Designing a minibinder against a bacterial glyoxylate/hydroxypyruvate reductase

What is the target? It is a glyoxylate reductase / hydroxypyruvate reductase from Pseudomonadota, an enzyme that reduces the two small acids in its name, and the sequence shown may be one domain of it.

Target sequence: MMGTKVTGKTLGLIGFGRISQAMAKKAHFGFGMKILFSDPYPPSKEAINFVGAQECTFDEVLEKSDFVALHCPGGAATYHLINADALKKMQPHAYLINSARGDVVDPDALIAALKDGTIAGAGLDVFEGEPNVPDELIALKNTVLLPHLGSATLETREAMGMRVIENLVAFFDGKALRDEVV

Where does the binder sit? The target's site centers on a helix running from E158 to F172. Beside it lie a loop near L177 to V181, a strand from T143 to L146, and a greasy groove that includes M23, F31, F67, I97 and I165. Much of this surface is oily, but charged residues such as K26, D125, K141 and E180 are scattered around it.

The binder is a 71-residue minibinder with four strands and one long helix. Its first strand runs beside the target's L177 to V181 loop, and its helix lies along the greasy groove.

Starting binder: GPGVRERHVRVPDDDGNVINVFLRSTPEDVTVRIIIDEYHDGHHRRTVIDVTAKNEERPALLALLMIILLS

The two are predicted to dock like this:
């Protein structure tokens, strides 16, 4: 009963635009997560306060978060923003989620950090050099590689995703599954 | 086998799309396999997410899947 523990965990967002704000709403209201963010162009105070988010420096997000999610644009300003030094600032139990652009994360630094336990794991929706994925990254047991999903299915997938998560929470809590096939 | 438990969850929508989740638990680990079948304009696309974690890492796996599925 005491095993599922995203409640009270910290979600750190690098970039706090429309996609991050939607994720923050779900994490905050749905799962009781604390929200930290760093964005050079933050949204209104109303948007920040709606999800109880705390504006932090880039380093503070890395140092204080259990999950660090990247939603910043790619390009020269964010090229390898998540490098070896950035990964060392993260907690050893923390997870990195990259759904922004592949070139935001230094792939060699990420692979090293996943191998040596600098961070606990990563979820990668994008990676530098797509469609070519390094064999070292594929071999890692603590990394999830996700295919891109089209925007046309996003709304339907979000509703279905919430029901899937309800069943996963019930499973980890030892409760009856809502949608179990008997 | 002894100590292995398997559960199956099916989440459909009104448009013929479906997510099937297969949960396998052993004394050492848990596997979550998520199969997403989408149908749009007569086309079918299947996405498979297959993640295994040690049992002591179940809370982190759940949080990772929540972030992935809801983003």
């Amino acid at each position: 009963m005491m095993g599922t523990k995203v409640t009270g965990k910290t979600l750190g967002l690098i970039g706090f635009g429309r996609i991050s704000q939607a994720m923050a709403k779900k994490a905050h209201f749905g799962f009781g997560m604390k929200i930290l963010f760093s964005d050079p162009y933050p949204p209104s105070k109303e948007a920040i306060n709606f999800v109880g988010a705390q504006e932090c420096t880039f380093d503070e997000v890395l140092e204080k978060s259990d999950f660090v999610a990247l939603h910043c644009p790619g390009g020269a300003a964010t090229y390898h923003l998540i490098n070896a030094d950035a990964l060392k600032k993260m907690q050893p139990h923390a997870y990195l989620i990259n759904s922004a652009r592949g070139d935001v994360v230094d792939p060699d630094a990420l692979i090293a950090a996943l191998k040596d336990g600098t961070i606990a794991g990563a979820g990668l929706d994008v990676f530098e050099g797509e469609p070519n994925v390094p064999d070292e990254l594929i071999a890692l047991k603590n990394t999830v590689l996700l295919p891109h999903l089209g925007s046309a299915t996003l709304e339907t997938r979000e509703a279905m995703g919430m029901r899937v998560i309800e069943n996963l929470v019930a499973f980890f809590d030892g409760k009856a599954l809502r949608d179990e096939v008997v | 086998g002894p100590g292995v438990r398997e559960r199956h969850v099916r989440v459909p929508d009104d448009d013929g799309n479906v997510i099937n989740v297969f949960l396998r638990s052993t004394p050492e680990d848990v596997t979550v396999r998520i199969i997403i079948d989408e149908y749009h304009d007569g086309h079918h696309r299947r996405t498979v997410i297959d993640v295994t974690a040690k049992n002591e890492e179940r809370p982190a796996l759940l949080a990772l899947l929540m972030i992935i599925l809801l983003s």

Both the structures and the rankings below are computed; none of them has been measured in an experiment. Each mutant is compared with the current lead, which at the outset is the starting binder.

1. What happens if a greasy helix residue becomes a polar one of similar length? The change is L70Q, near the end of the binder's helix, where the leucine rests against the target's K26, G161 and M162. The mutant ranks lower, so the starting binder remains the current lead. Q70 keeps only a faint contact with K26. Probably the polar amide is a poor substitute for an oily side chain here.

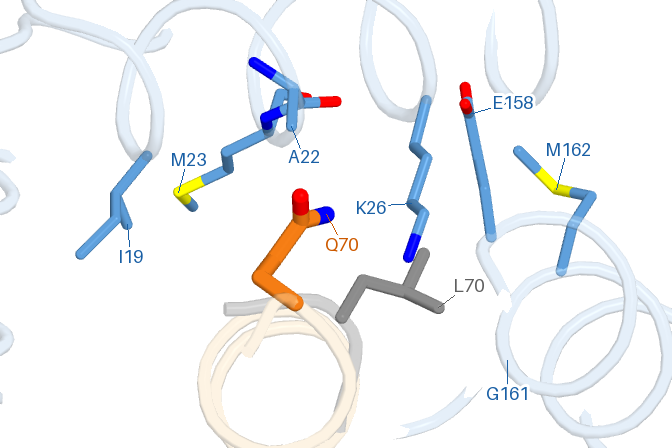
Close-up of L70Q, with the old side chain in gray, the new one in orange and target residues, including K26, G161 and M162, in blue. Only one of the repeated predictions is pictured each time, with dashes for its possible hydrogen bonds; a bond that most other predictions lack is treated as absent in the text.

2. Does it matter which greasy side chain sits one position earlier? The binder's L69 lies against V164 and I165 on the target's central helix, and the change is L69M. Computed binding shows no clear movement, and the lead stays as it is. M69 holds both contacts and adds G161, although the whole pose shifts a little. Methionine is about as oily as leucine, which may be why the swap is neutral.

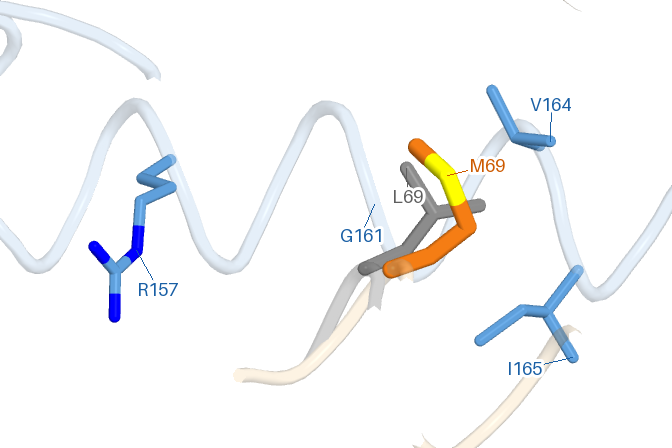
Close-up of L69M with the target's R157, G161, V164 and I165.

3. How much side chain can the middle of the helix hold? A63 is a small residue whose only contact is the target's F67, and the change is A63F. The mutant ranks higher and becomes the current lead. F63 now reaches V6, L11, M23, M33, F67 and I97 on the target. The likely reason is size and oiliness: a large aromatic ring covers greasy surface that a single methyl group cannot. Some neighbors rearrange as well, with A60 losing Y95 and L65 losing L168.

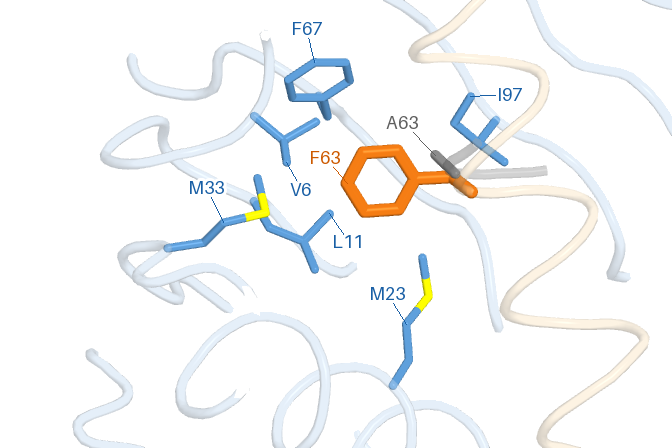
Close-up of A63F, the old binder laid onto the new pose, with the target's V6, L11, M23, M33, F67 and I97.

4. What does reversing a charge do just before the helix? In the loop, the binder's E57 uses its side chain to hydrogen-bond to the backbone of the target's N142 and T143, and it also lies against V144. The change is E57R. In silico, the mutant performs on a par with the lead, which is kept. R57 gives up those contacts and hydrogen-bonds to the backbone of A120 instead. One polar interaction seems to stand in for another, so neither charge looks essential.

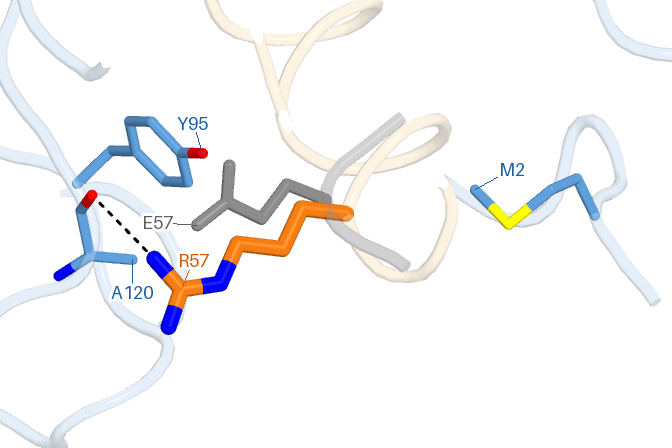
Close-up of E57R, the old binder laid onto the new pose, with the target's M2, Y95 and A120.

5. Can a strand residue be stripped to glycine? T47, on the binder's fourth strand, has no lasting contact with the target in this lead, and the change is T47G. It is predicted to be tolerated, with no real difference in rank, and the lead is unchanged. G47 makes no lasting contact either. With nothing at the interface to lose, a flat result is unsurprising.

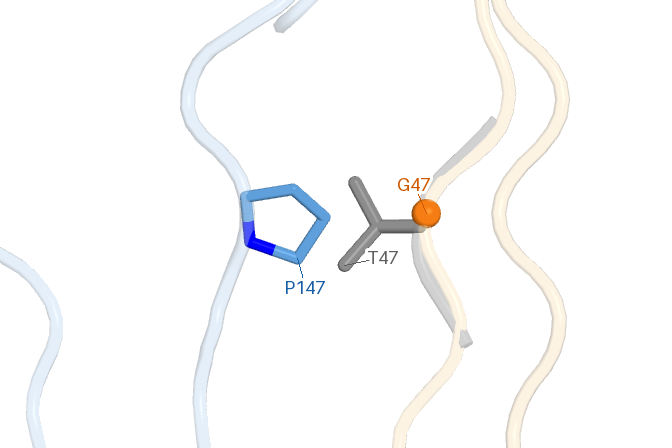
Close-up of T47G, the old binder laid onto the new pose, with the target's P147.

6. Does a positive charge at the rim care which residue carries it? R24, on the second strand, only grazes the target's F171, and the change is R24K. Predicted affinity neither increases nor decreases noticeably, so the lead stands. K24 grazes F171 in the same way. The charge is kept and the contact was slight to begin with, which probably explains the result.

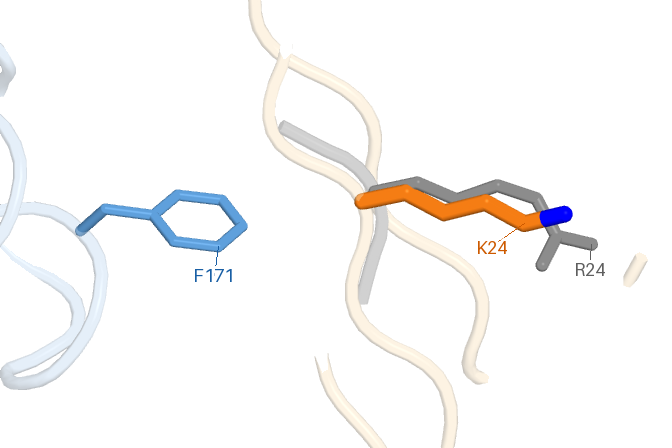
Close-up of R24K with the target's F171.

7. Could position 63 carry a charge instead of a ring? In the current lead, F63 touches V6, L11, M23, M33, F67 and I97, and the change is F63K. This mutant underperforms in silico and is dropped. K63 keeps V6 and F67 but loses the other four, and it comes close to the target's K9, another positive charge. The pose also shifts, and L23 and V32 both lose L168. A charged chain in a greasy pocket, near a like charge, is the probable problem.

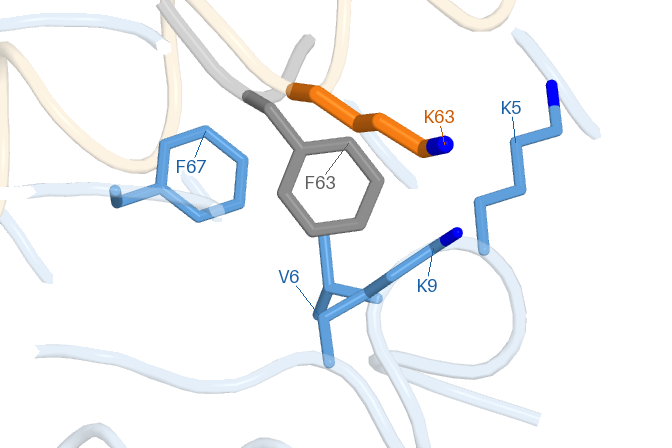
Close-up of F63K, the old binder laid onto the new pose, with the target's K5, V6, K9 and F67.

8. What if an acid replaces a greasy residue on the second strand? L23 sits against the target's L168 and F171, and the change is L23D. It is predicted to be severely damaging, and the lead is kept. The modelling no longer settles on a reliable placement for the binder, so there are no new contacts to interpret. The likely cause is a negative charge facing an oily patch that offers it no partner.

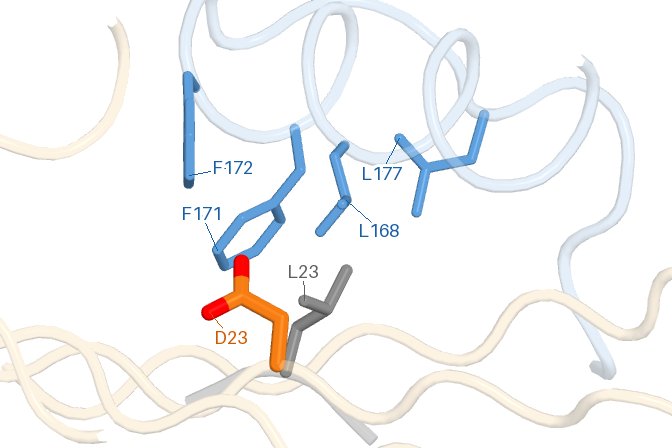
Close-up of L23D, the variant laid onto the earlier design's pose, with the target's L168, F171, F172 and L177.

9. Does the side chain matter where the backbone does the work? R10, on the first strand, pairs with the target's D179 through a backbone-to-backbone hydrogen bond, and the change is R10H. Computed binding holds steady, and the lead does not change. H10 keeps the backbone pairing and adds a contact with V181. Since the main link does not depend on the side chain, the swap probably costs little.

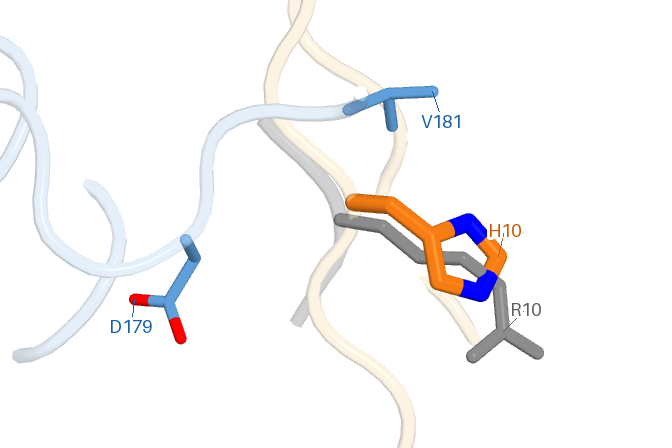
Close-up of R10H with the target's D179 and V181.

10. Is the arginine at the start of the helix earning its place? R58 lies against the target's F172 and hydrogen-bonds to its backbone through the side chain. The change is R58G, which removes that side chain altogether. The mutant ranks level with the lead, and the lead is retained. G58 has only a trace of contact with F172. The lost contacts alone would suggest a penalty, so they do not explain the result; small gains nearby, such as A60 meeting Y95, may offset them.

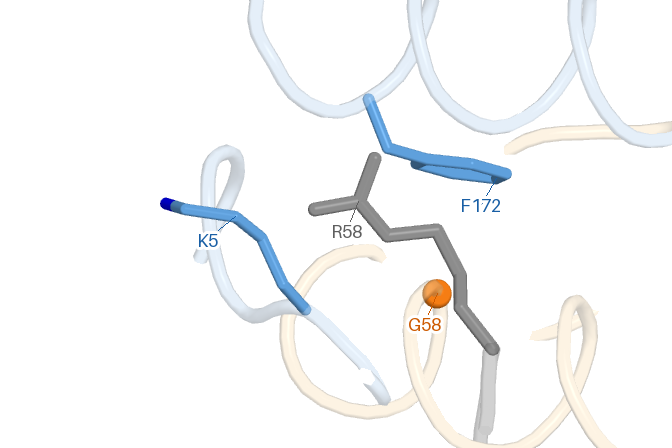
Close-up of R58G with the target's K5 and F172.

11. What if position 70 stays greasy but changes shape? In the current lead, L70 touches the target's K26, E158, G161 and M162, and the change is L70I. It is predicted to be tolerated, ranking about where the lead does, and the lead carries on. I70 makes only light contact with A22, M23 and M162. Isoleucine is as oily as leucine, which may be what counts here, since the polar glutamine tried earlier ranks lower.

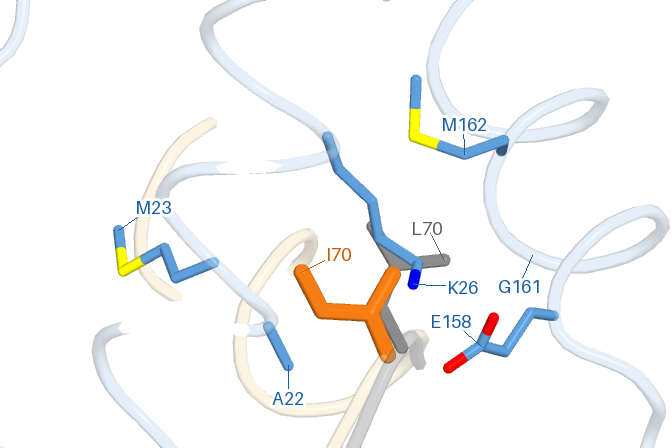
Close-up of L70I with the target's A22, M23, K26, E158, G161 and M162.

12. Is there room for a longer side chain on the first strand? V9 rests against the target's N167, L177 and D179, and the change is V9L. Predicted affinity is essentially flat, so the lead is not replaced. L9 keeps N167 and D179 but loses L177, while P59 elsewhere gains Y95 and V32 loses L168. Both side chains are oily, and the gains and losses appear to balance.

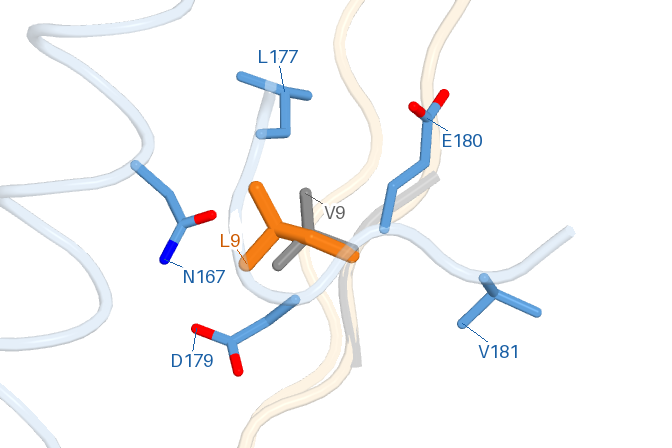
Close-up of V9L with the target's N167, L177, D179, E180 and V181.

13. What if position 57 carries no charge at all? E57 still hydrogen-bonds to the backbone of the target's N142 and T143 and lies against V144, and the change is E57L. Predicted affinity increases by a large margin, and the mutant, carrying both A63F and E57L, becomes the current lead. L57 keeps its contact with N142, T143 and V144 and adds the ring of Y95. An oily side chain probably suits Y95 and V144 better than a charged one. The gain comes despite L23 and V32 losing L168.

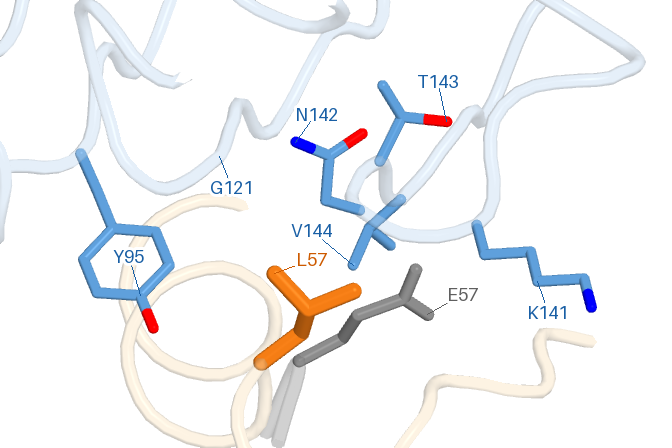
Close-up of E57L with the target's Y95, G121, K141, N142, T143 and V144.

14. Can a greasy helix residue be traded for a small polar one? I67 sits against the target's I19, M23, H71 and S99, and the change is I67S. It is predicted to be advantageous, and the lead now carries A63F+E57L+I67S. S67 drops the oily contacts and hydrogen-bonds to S99. A small polar group facing a polar serine is a plausible reason, but neighbors move too: P59 gains K5, A60 gains Y95 and S71 gains I19, so the credit may be shared.

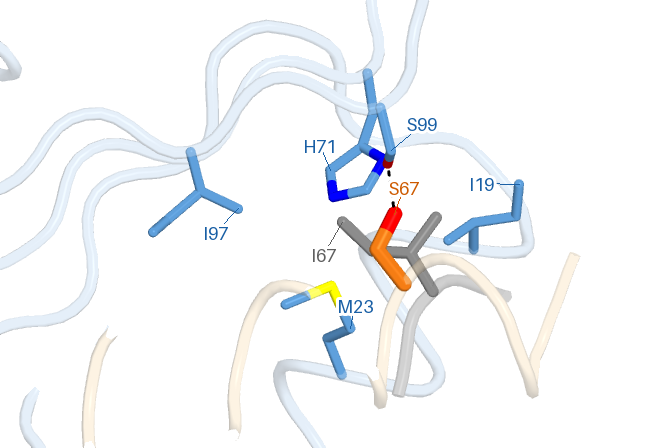
Close-up of I67S with the target's I19, M23, H71, I97 and S99.

15. Would an uncharged polar residue do at position 63? F63 still fills the pocket formed by the target's V6, L11, M23, M33, F67 and I97, and the change is F63Q. Computed binding goes down, and the lead is kept. Q63 holds on to F67 and I97 only. Removing the charge does not rescue a polar side chain here, which suggests that the pocket favors an oily one.

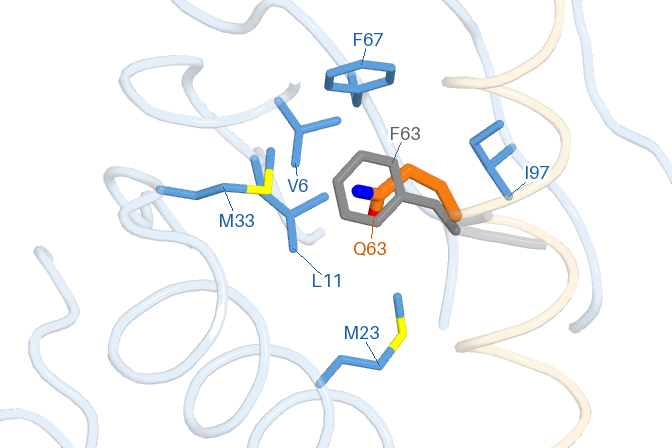
Close-up of F63Q with the target's V6, L11, M23, M33, F67 and I97.

16. Could an arginine exploit the acid at the target's D125? L64, in the helix, touches I97, G123, L124, D125, V144 and L146, and the change is L64R. The mutant ranks lower, and the lead stays in place. R64 does form a salt bridge with D125 and a hydrogen bond with S99, but it loses L124 and V144, and A60 loses Y95. The new polar links probably do not repay the cost of putting a long charged chain in a mostly greasy spot.

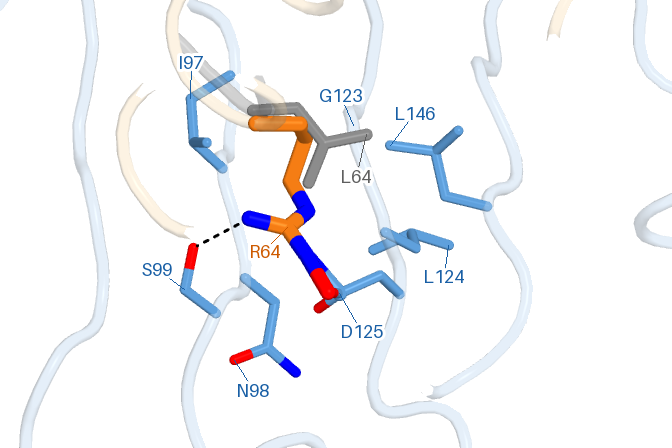
Close-up of L64R with the target's I97, N98, S99, G123, L124, D125 and L146.

17. Does the lysine near the end of the fourth strand matter? K54 lies against the target's K141, and the change is K54P. The mutant neither outperforms nor underperforms the lead in silico, and the lead is unchanged. P54 has only a slight contact with K141. The original contact pairs two positive charges, so losing it is probably no great sacrifice.

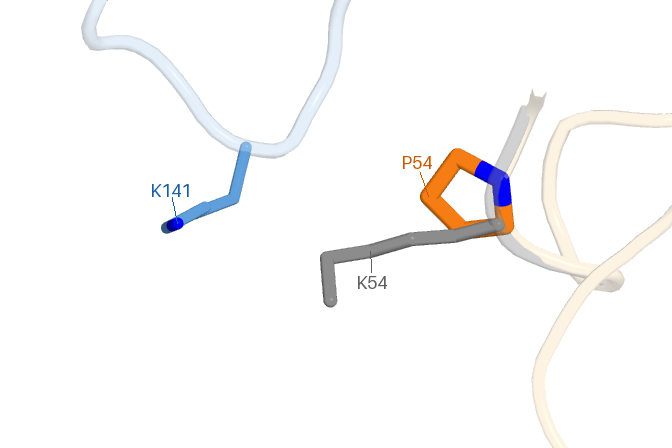
Close-up of K54P with the target's K141.

18. If phenylalanine helps at position 63, does it also help at its neighbor? L64 still touches I97, G123, L124, D125, V144 and L146, and the change is L64F. This mutant is predicted to be damaging, and the lead is retained. F64 touches the same six target residues, so its own contacts do not explain the drop. Around it, though, V51 loses L146, while A53 and L61 lose V144. The bulkier ring may be crowding a spot that leucine already fits.

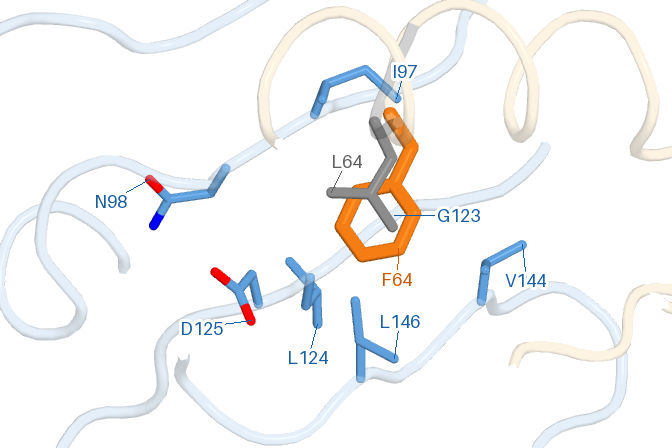
Close-up of L64F with the target's I97, N98, G123, L124, D125, V144 and L146.

Which design leads overall? It is the one carrying A63F+E57L+I67S, and it ranks far higher than the starting binder.

Final binder: GPGVRERHVRVPDDDGNVINVFLRSTPEDVTVRIIIDEYHDGHHRRTVIDVTAKNELRPALLFLLMSILLS

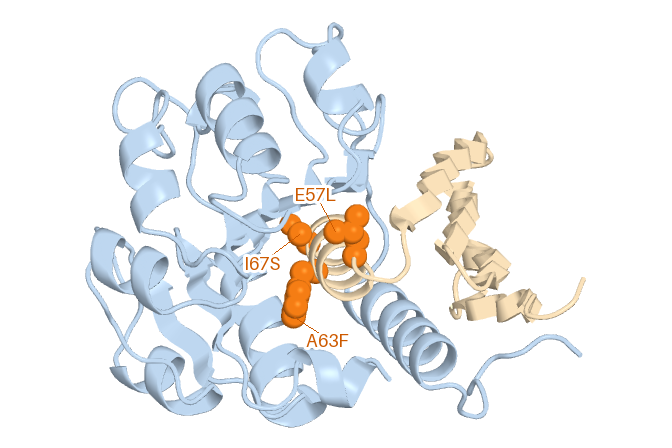
The whole final complex, target in pale blue and binder in pale orange, with the side chains that differ from the start shown as orange spheres.

What, then, does this target want from a binder? The predictions favor a helix that fills the greasy groove, with each position matched to its own surroundings. Position 63 calls for a large aromatic side chain to meet V6, L11, M23, M33, F67 and I97; alanine, lysine and glutamine all rank lower there. Position 64, one step along, favors leucine, since both a charged arginine and a bulkier phenylalanine rank lower. Position 57 favors an oily leucine beside Y95 and V144 over either charge. At position 67, a small polar serine near S99 ranks above isoleucine, though nearby shifts may contribute and no other residue is tested there.

Position 70 appears to need an oily side chain, with leucine and isoleucine about equal and glutamine lower. On the second strand, position 23 should stay greasy against L168 and F171, and an acid there is the change to avoid most firmly.

Other positions look forgiving. On the first strand, R10 can change while its backbone pairing with D179 remains, and V9 accepts a longer oily residue. R24, T47, K54 and R58 each accept the one substitution tried. The salt bridge between the binder's R7 and the target's E180 persists in the final model, but no change tests its worth.

The broad lesson is to match the local surface: oily side chains over oily patches, polar ones where a polar partner waits, and no more bulk than the spot can hold. A new salt bridge or hydrogen bond is not a gain in itself if it costs good greasy contact.